Reshaping a minibinder for a polyketide cyclase family protein

The binder covers a largely hydrophobic surface, rich in tryptophan and methionine and bordered by lysines, histidines and an exposed strand edge. It belongs to the target, a polyketide cyclase / dehydrase and lipid transport protein from Actinomycetota.

Target sequence: MSRVRAQILPSEIPNTAAARITINAPAAKIFDLLANPRNHHLFDGSGTVKKAISGPERLSLGATFSMSMQIKLPYRIKNTVVAFEDDKKISWCHLMKWTWTYELEDLGIGSTQVTESFDASHIAPFARWWLQKTGAMAHNPKWMAKSLVALKAICES

Starting binder: DDEDEYDPNYYDENDEDPDDPDEMWDFALKVARDFVAANGGSPAATALALLMLKHTAAVYYGQ

Co-folded model of the target and the binder:
């Protein structure tokens, strides 16, 4: 029995992280899931992403969407799409100017390589200090990898 | 078909959750309290710490 796993990629740029998985599904199927923020909670392995509050059913460049989040207390965040290439790439930017990016590469046999990355290399020095002081940057790649495993399970079901 | 061996460069669907979110949050609260105390408990420092706590979780979870 094969085990599903995601690779945590080494990062050469401070305050960045990346993880990668191969999903046996067409890029369009995977991208359609990512492009609707109402699906994001389905692959969040932590349970902290609760639901989309606002945003279109399909994102596009410059679109905004909001998410209901909860760790100990409920709160809301808003994201803006800063890159959108159908079936290939989607990226959104948080108020603090860090970005989340999904890049899809068609492997040509009904399979897609999915790379999730986080880039906080250009955020303000205080925000970079805060992310490192709280341990957020040390733990981020593990949670990204878990989310990719969940995404694979959904797309291959 | 036994591929259960731990590999730190991979996350496996059967692995435990990477970290305890409650412990991570408690540590972020300590950072926030220390920051506010270092700044005399000012309302401005308190507001900034609360803003940063709100966004710390977004870094973990793809938002």
């Amino acid at each position: 029995m094969s085990r599903v796993r995601a690779q945590i990629l080494p990062s050469e740029i401070p305050n960045t992280a990346a993880a990668r998985i191969t999903i046996n599904a067409p890029a369009a199927k995977i991208f359609d899931l990512l492009a609707n923020p109402r699906n994001h909670h389905l692959f969040d392995g932590s349970g902290t992403v609760k639901k989309a509050i606002s945003g279109p059913e399909r994102l596009s460049l410059g679109a905004t969407f909001s998410m209901s989040m909860q760790i100990k207390l409920p709160y809301r965040i808003k994201n803006t799409v800063v890159a959108f290439e159908d079936d290939k790439k989607i990226s959104w930017c948080h108020l603090m100017k860090w970005t989340w990016t999904y890049e899809l590469e068609d492997l040509g046999i009904g399979s897609t390589q999915v790379t999730e990355s986080f880039d906080a290399s250009h955020i303000a020095p205080f925000a970079r200090w805060w992310l490192q002081k709280t341990g957020a940057m040390a733990h981020n790649p593990k949670w990204m990898a878990k989310s990719l495993v969940a995404l694979k399970a959904i797309c291959e079901s | 078909d036994d591929e259960d061996e731990y590999d730190p460069n991979y996350y496996d669907e059967n692995d435990e959750d990477p970290d305890d979110p409650d412990e991570m949050w408690d540590f972020a609260l300590k950072v926030a309290r220390d920051f506010v105390a270092a700044n005399g408990g000012s309302p401005a420092a308190t507001a900034l710490a609360l803003l940063m706590l709100k966004h710390t979780a977004a870094v973990y979870y793809g938002q």

The binder pairs a short strand with the target's N-terminal strand, lays its first helix against Lys72, Trp130 and Thr134, and sets its second against His94, Met96 and Trp98. Throughout, residues numbered above 63 are the target's, and lower ones are the binder's unless stated otherwise. All structures and binding effects are predictions, not measurements, and may be mistaken.

1. Is there any binding penalty from D22N+Y60F? None is predicted, and no bonus either. Asn22 only grazes Lys72, while Phe60 rests on Ala136 as the tyrosine does, suggesting that neither the charge nor the hydroxyl is essential. The starting design remains the current lead.

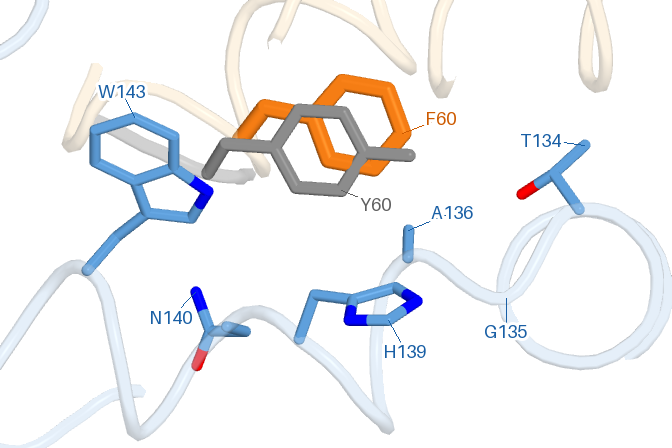
Y60F near target Ala136, His139 and Trp143, with the old side chain gray, the new one orange and target residues blue. In every panel, a dashed line is a polar contact in that particular model; the text goes by what most predictions agree on, which may be fewer bonds.

2. P21Q+L48M: keep or toss, binding-wise? Either, as modelled binding is about the same. In the first helix, Gln21 loosens the proline's contact with Trp143; in the second, Met48 takes over the leucine's hydrophobic contact with Phe126. Neither is carried forward.

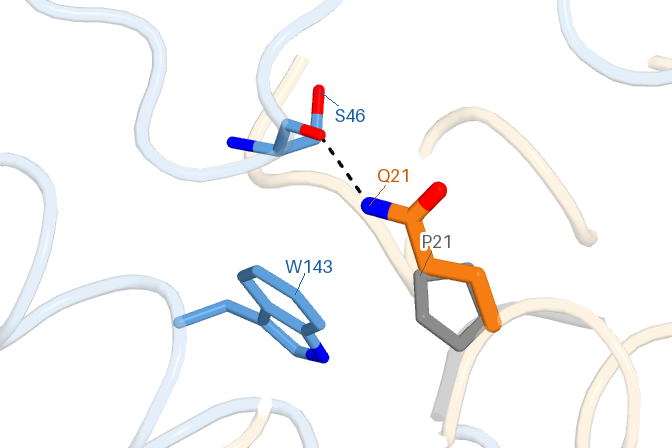
P21Q beside target Ser46 and Trp143.

3. How, does F27H+H55Y change binding? It boosts predicted binding. His27, in the first helix, stays against Thr134 and adds hydrogen bonds to the backbone of Lys133 and Thr134, which a phenylalanine ring cannot make. Tyr55, in the second, gives up a hydrogen bond to His94 but extends its packing to Ile77 and Leu95. Either could account for the gain, and both enter the current lead.

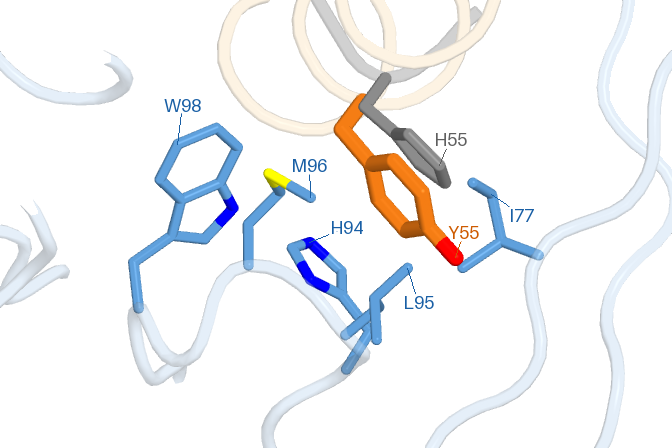
H55Y among target Ile77, His94, Leu95, Met96 and Trp98.

4. Can A28E+G62A be regarded as beneficial for engaging the target? No, it is predicted to be detrimental. Glu28 presses closer to Thr134, and Ala62, in the tail, reaches Trp100 and Met144, but His27 loses its bond to Lys133. The added bulk or charge may disturb the fit, and the pair is dropped.

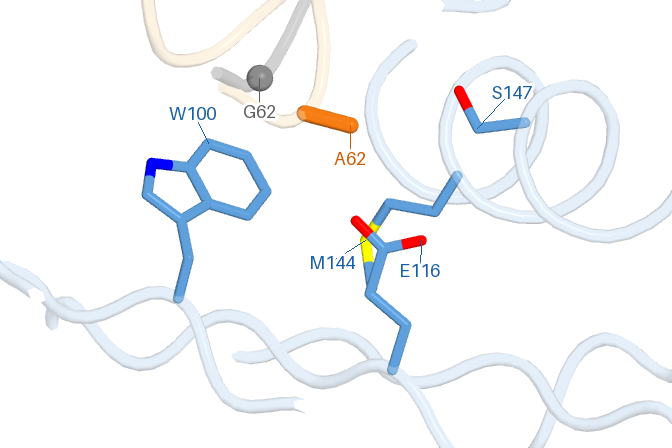
G62A near target Trp100 and Met144.

5. Does D22N+M52L carry a binding penalty? Yes, a computed one, so the current lead stands. Asn22 still meets Lys72. In the second helix, Leu52 keeps Phe126 and Trp130 but loses Met96 and Ala127, perhaps because branched leucine fits less readily than flexible methionine.

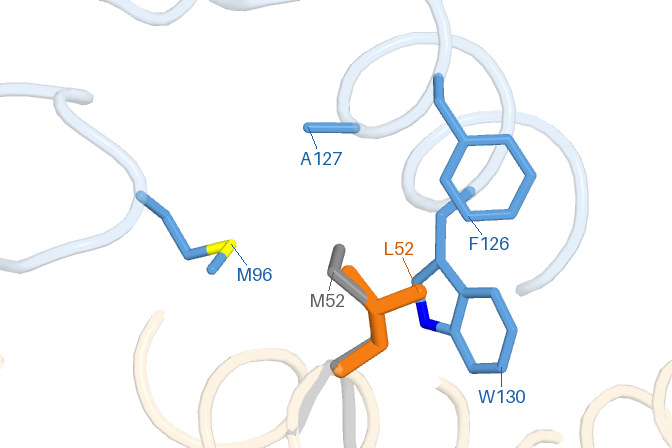
M52L with target Met96, Phe126, Ala127 and Trp130.

6. Keep or toss D19G+W25H? Keep, since predicted binding improves. His25 holds on to Ile71 and exchanges the tryptophan's Lys72 contact for packing and a hydrogen bond with Tyr75. Gly19 gives up the aspartate's bond to His139, but the backbone of Pro18 forms one instead, possibly helped by a more flexible loop. Both join the current lead, their separate contributions unknown.

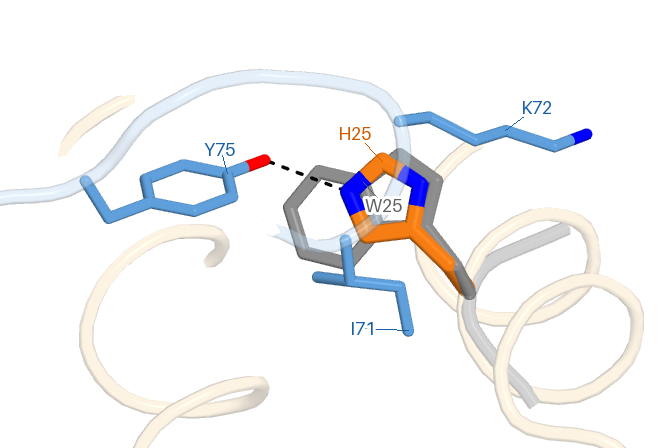
W25H beside target Ile71, Lys72 and Tyr75.

7. What does H27L+A49Y do to binding? It sharply erodes modelled binding and is discarded. Leu27 lies against Thr134 but cannot replace the histidine's hydrogen bond to the Lys133 backbone. Tyr49, in the second helix, only brushes Trp130, as alanine does. The lost bond, poorly accommodated bulk, or both may be responsible.

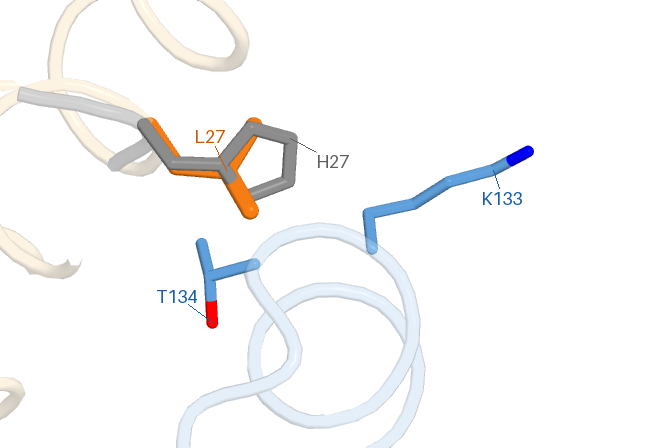
H27L next to target Lys133 and Thr134.

8. Is P21W+M52L beneficial for engagement? No, it is expected to be harmful and is left behind. Trp21 bonds to the backbone of target Ser46 but leaves Ile71, and His25 loses Tyr75. Leu52 again misses Ala127. The large indole may shift the first helix, though the leucine is also suspect.

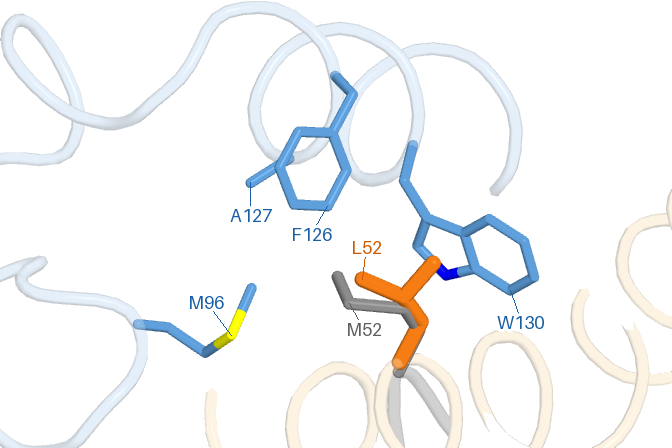
M52L amid target Met96, Phe126, Ala127 and Trp130.

9. Any binding penalty from D26N+A58G? Neither a penalty nor a bonus is computed. Asn26 turns a salt bridge with Lys72 into a hydrogen bond, which may be an adequate substitute. Gly58 lacks the methyl group that meets Ile77, while neighbouring Ala57 picks up Ile71. The current lead is unchanged.

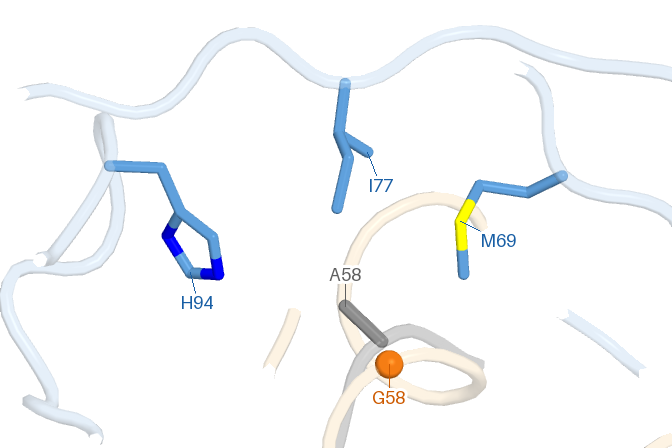
A58G near target Met69, Ile77 and His94.

10. P18E+Y55Q: keep or toss? Toss, because predicted binding worsens. Glu18 gains a salt bridge to Lys142 but loses the proline's packing against His139 and Trp143. Gln55 bonds to His94 and lets go of Ile77 and Leu95. The new polar links apparently do not repay the lost packing.

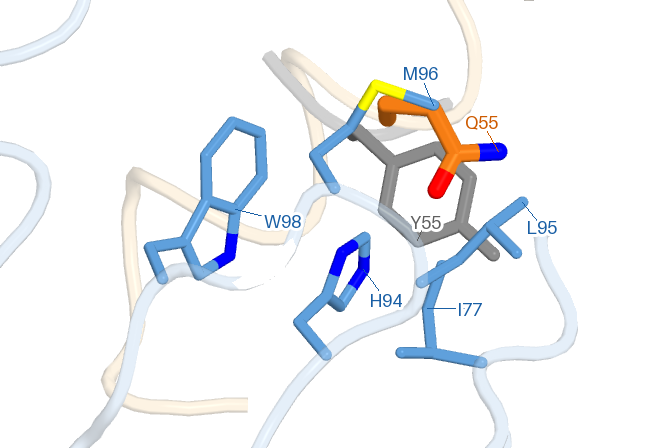
Y55Q among target Ile77, His94, Leu95, Met96 and Trp98.

11. How does E13S+F35I alter binding? It weakens computed binding, so neither stays. Ser13 preserves the loop's hydrogen bonds to target Val4, and Ile35, in the first helix, meets Phe126, Trp129 and Trp130 just as phenylalanine does. These contacts do not explain the decline, although a flat ring may suit that aromatic patch better.

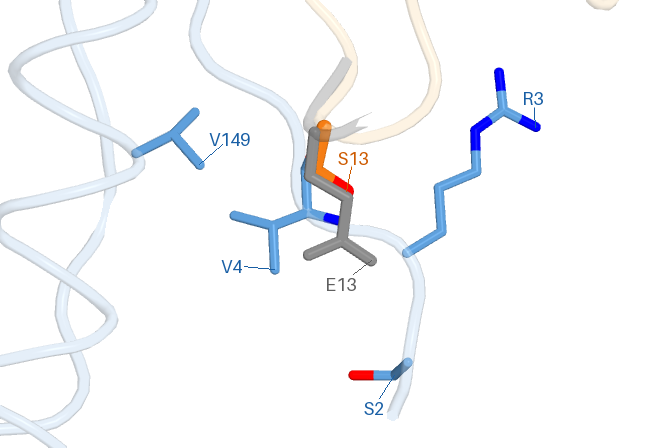
E13S beside target Arg3, Val4 and Val149.

12. Does D12Y+V31Y count as beneficial? No, the prediction is weaker binding, and the pair is set aside. On the strand, Tyr12 trades a salt bridge with target Arg3 for a hydrogen bond to target Arg5. Tyr31 reaches only the valine's partners, Lys133 and Thr134, while Thr56 loses Thr134. Lost charge or crowding could be the cause.

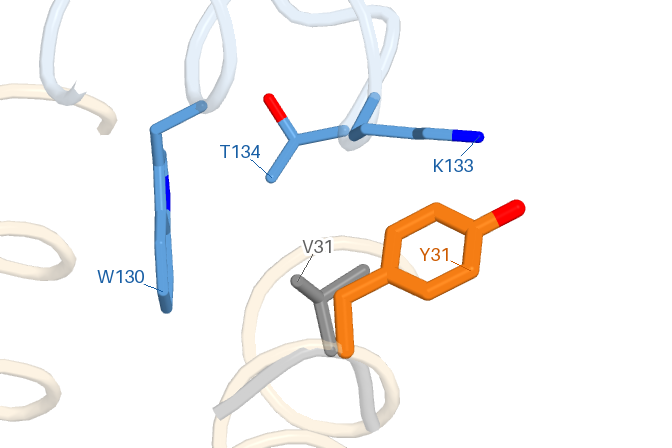
V31Y with target Trp130, Lys133 and Thr134.

13. Is there a binding cost to A28I+L48K? Yes, one is predicted, and the current lead holds. Both positions keep their partners, Thr134 and Phe126 respectively, but Pro18 loses its bond to His139. Isoleucine may crowd the first helix, and lysine puts a charge beside a hydrophobic ring.

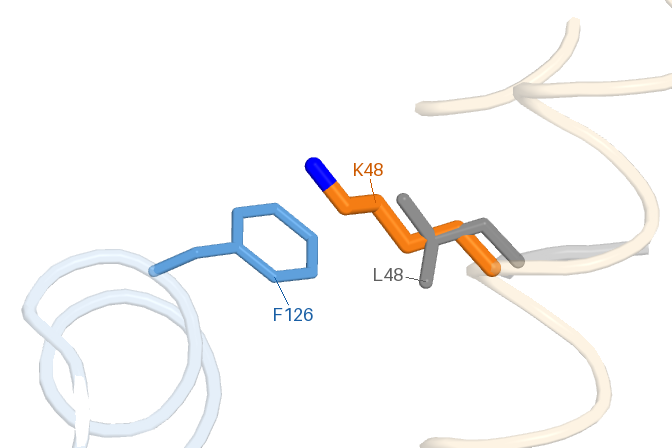
L48K against target Phe126.

14. Should P18D+Y55N be kept or tossed? Tossed, as modelled binding declines. Asp18 makes polar links to His139 and Lys142 in place of the proline's packing. Asn55 bonds to His94 but falls short of Ile77, Leu95 and Trp98. As in step 10, nonpolar contact seems to be worth more.

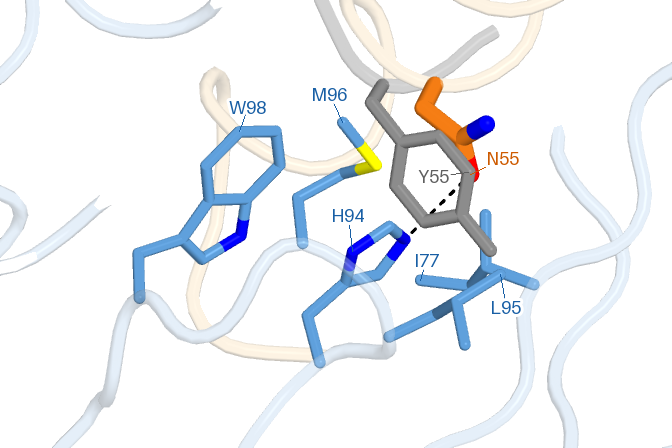
Y55N among target Ile77, His94, Leu95, Met96 and Trp98.

15. Briefly, how does A28N+Q63W affect binding? It erodes predicted binding and is not retained. The terminal Trp63 reaches target His40, Phe43, Asp44 and Val49 but forfeits the glutamine's bonds to Asn79 and His94. Asn28 stays on Thr134, while Pro21 loses Ile71 and Trp143. The larger side chains may gain local contact at the expense of the overall fit.

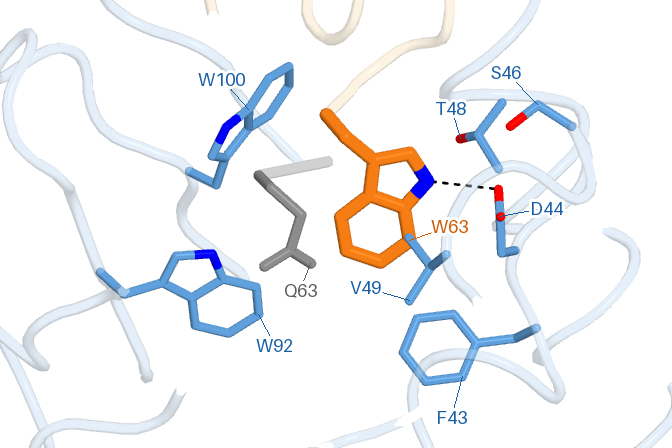
Q63W near target Phe43, Asp44, Val49 and Trp100.

16. Can D22N+F35Y be considered beneficial? Yes, binding is expected to improve, and both enter the current lead. Asn22 remains on Lys72, and Tyr35 keeps Phe126 and Trp130 while leaving Trp129. These contacts offer no clear reason for the gain. The first helix may settle differently, since Met24 gains Ala136 and His25 gains Lys72.

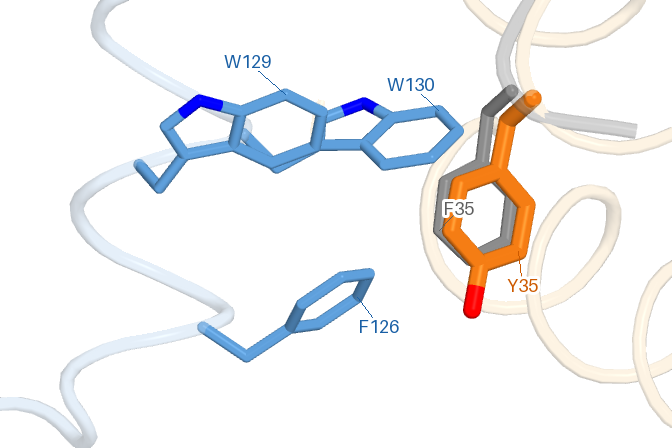
F35Y beside target Phe126, Trp129 and Trp130.

17. Any binding penalty from Y35L+Y55F? Yes, a large one is predicted, and the pair is rejected. Leu35 scarcely reaches Phe126 and Trp130, whereas Phe55 keeps all the tyrosine's partners. That points toward the lost ring at position 35, though the missing hydroxyl at 55 may also matter.

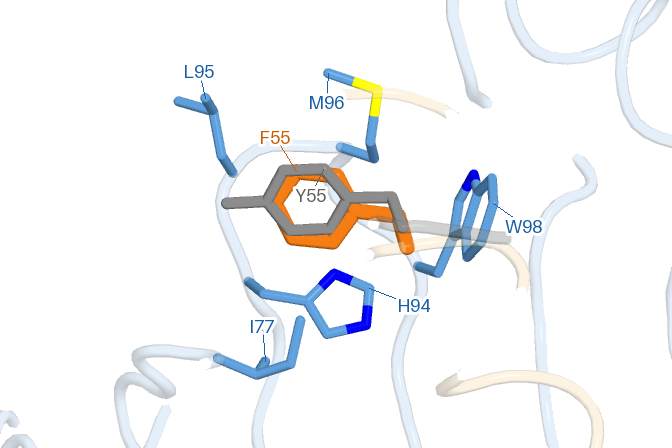
Y55F among target Ile77, His94, Leu95, Met96 and Trp98.

The best design comes from step 16, carries D19G+D22N+W25H+F27H+F35Y+H55Y, and is predicted to bind far better than the start.

Final binder: DDEDEYDPNYYDENDEDPGDPNEMHDHALKVARDYVAANGGSPAATALALLMLKYTAAVYYGQ

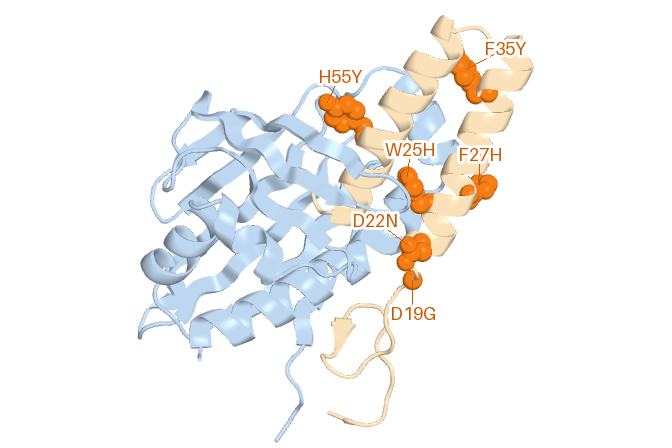
The final complex, with the target pale blue, the binder pale orange and side chains that differ from the start as orange spheres.

Because replacements come in pairs, preferences at single positions are inferences. The predictions favor an aromatic ring at binder position 35 against Phe126 and Trp130, methionine at 52 beside it, and tyrosine at 55 spanning Ile77, Leu95 and Trp98. They also favor side chains that both pack and hydrogen-bond at 25 and 27, where histidines meet Tyr75 and the Lys133 backbone. Gly19 and Asn22 accompany these gains, and the strand pairing persists from start to finish.

The predictions lean toward retaining Pro18, Gln63, a small Ala28 and a nonpolar residue at 48. They discourage amides at 55, acids at 18, aliphatic side chains at 27 or 35, and large rings added at 21, 31, 49 or 63, even where these bring new hydrogen bonds or salt bridges.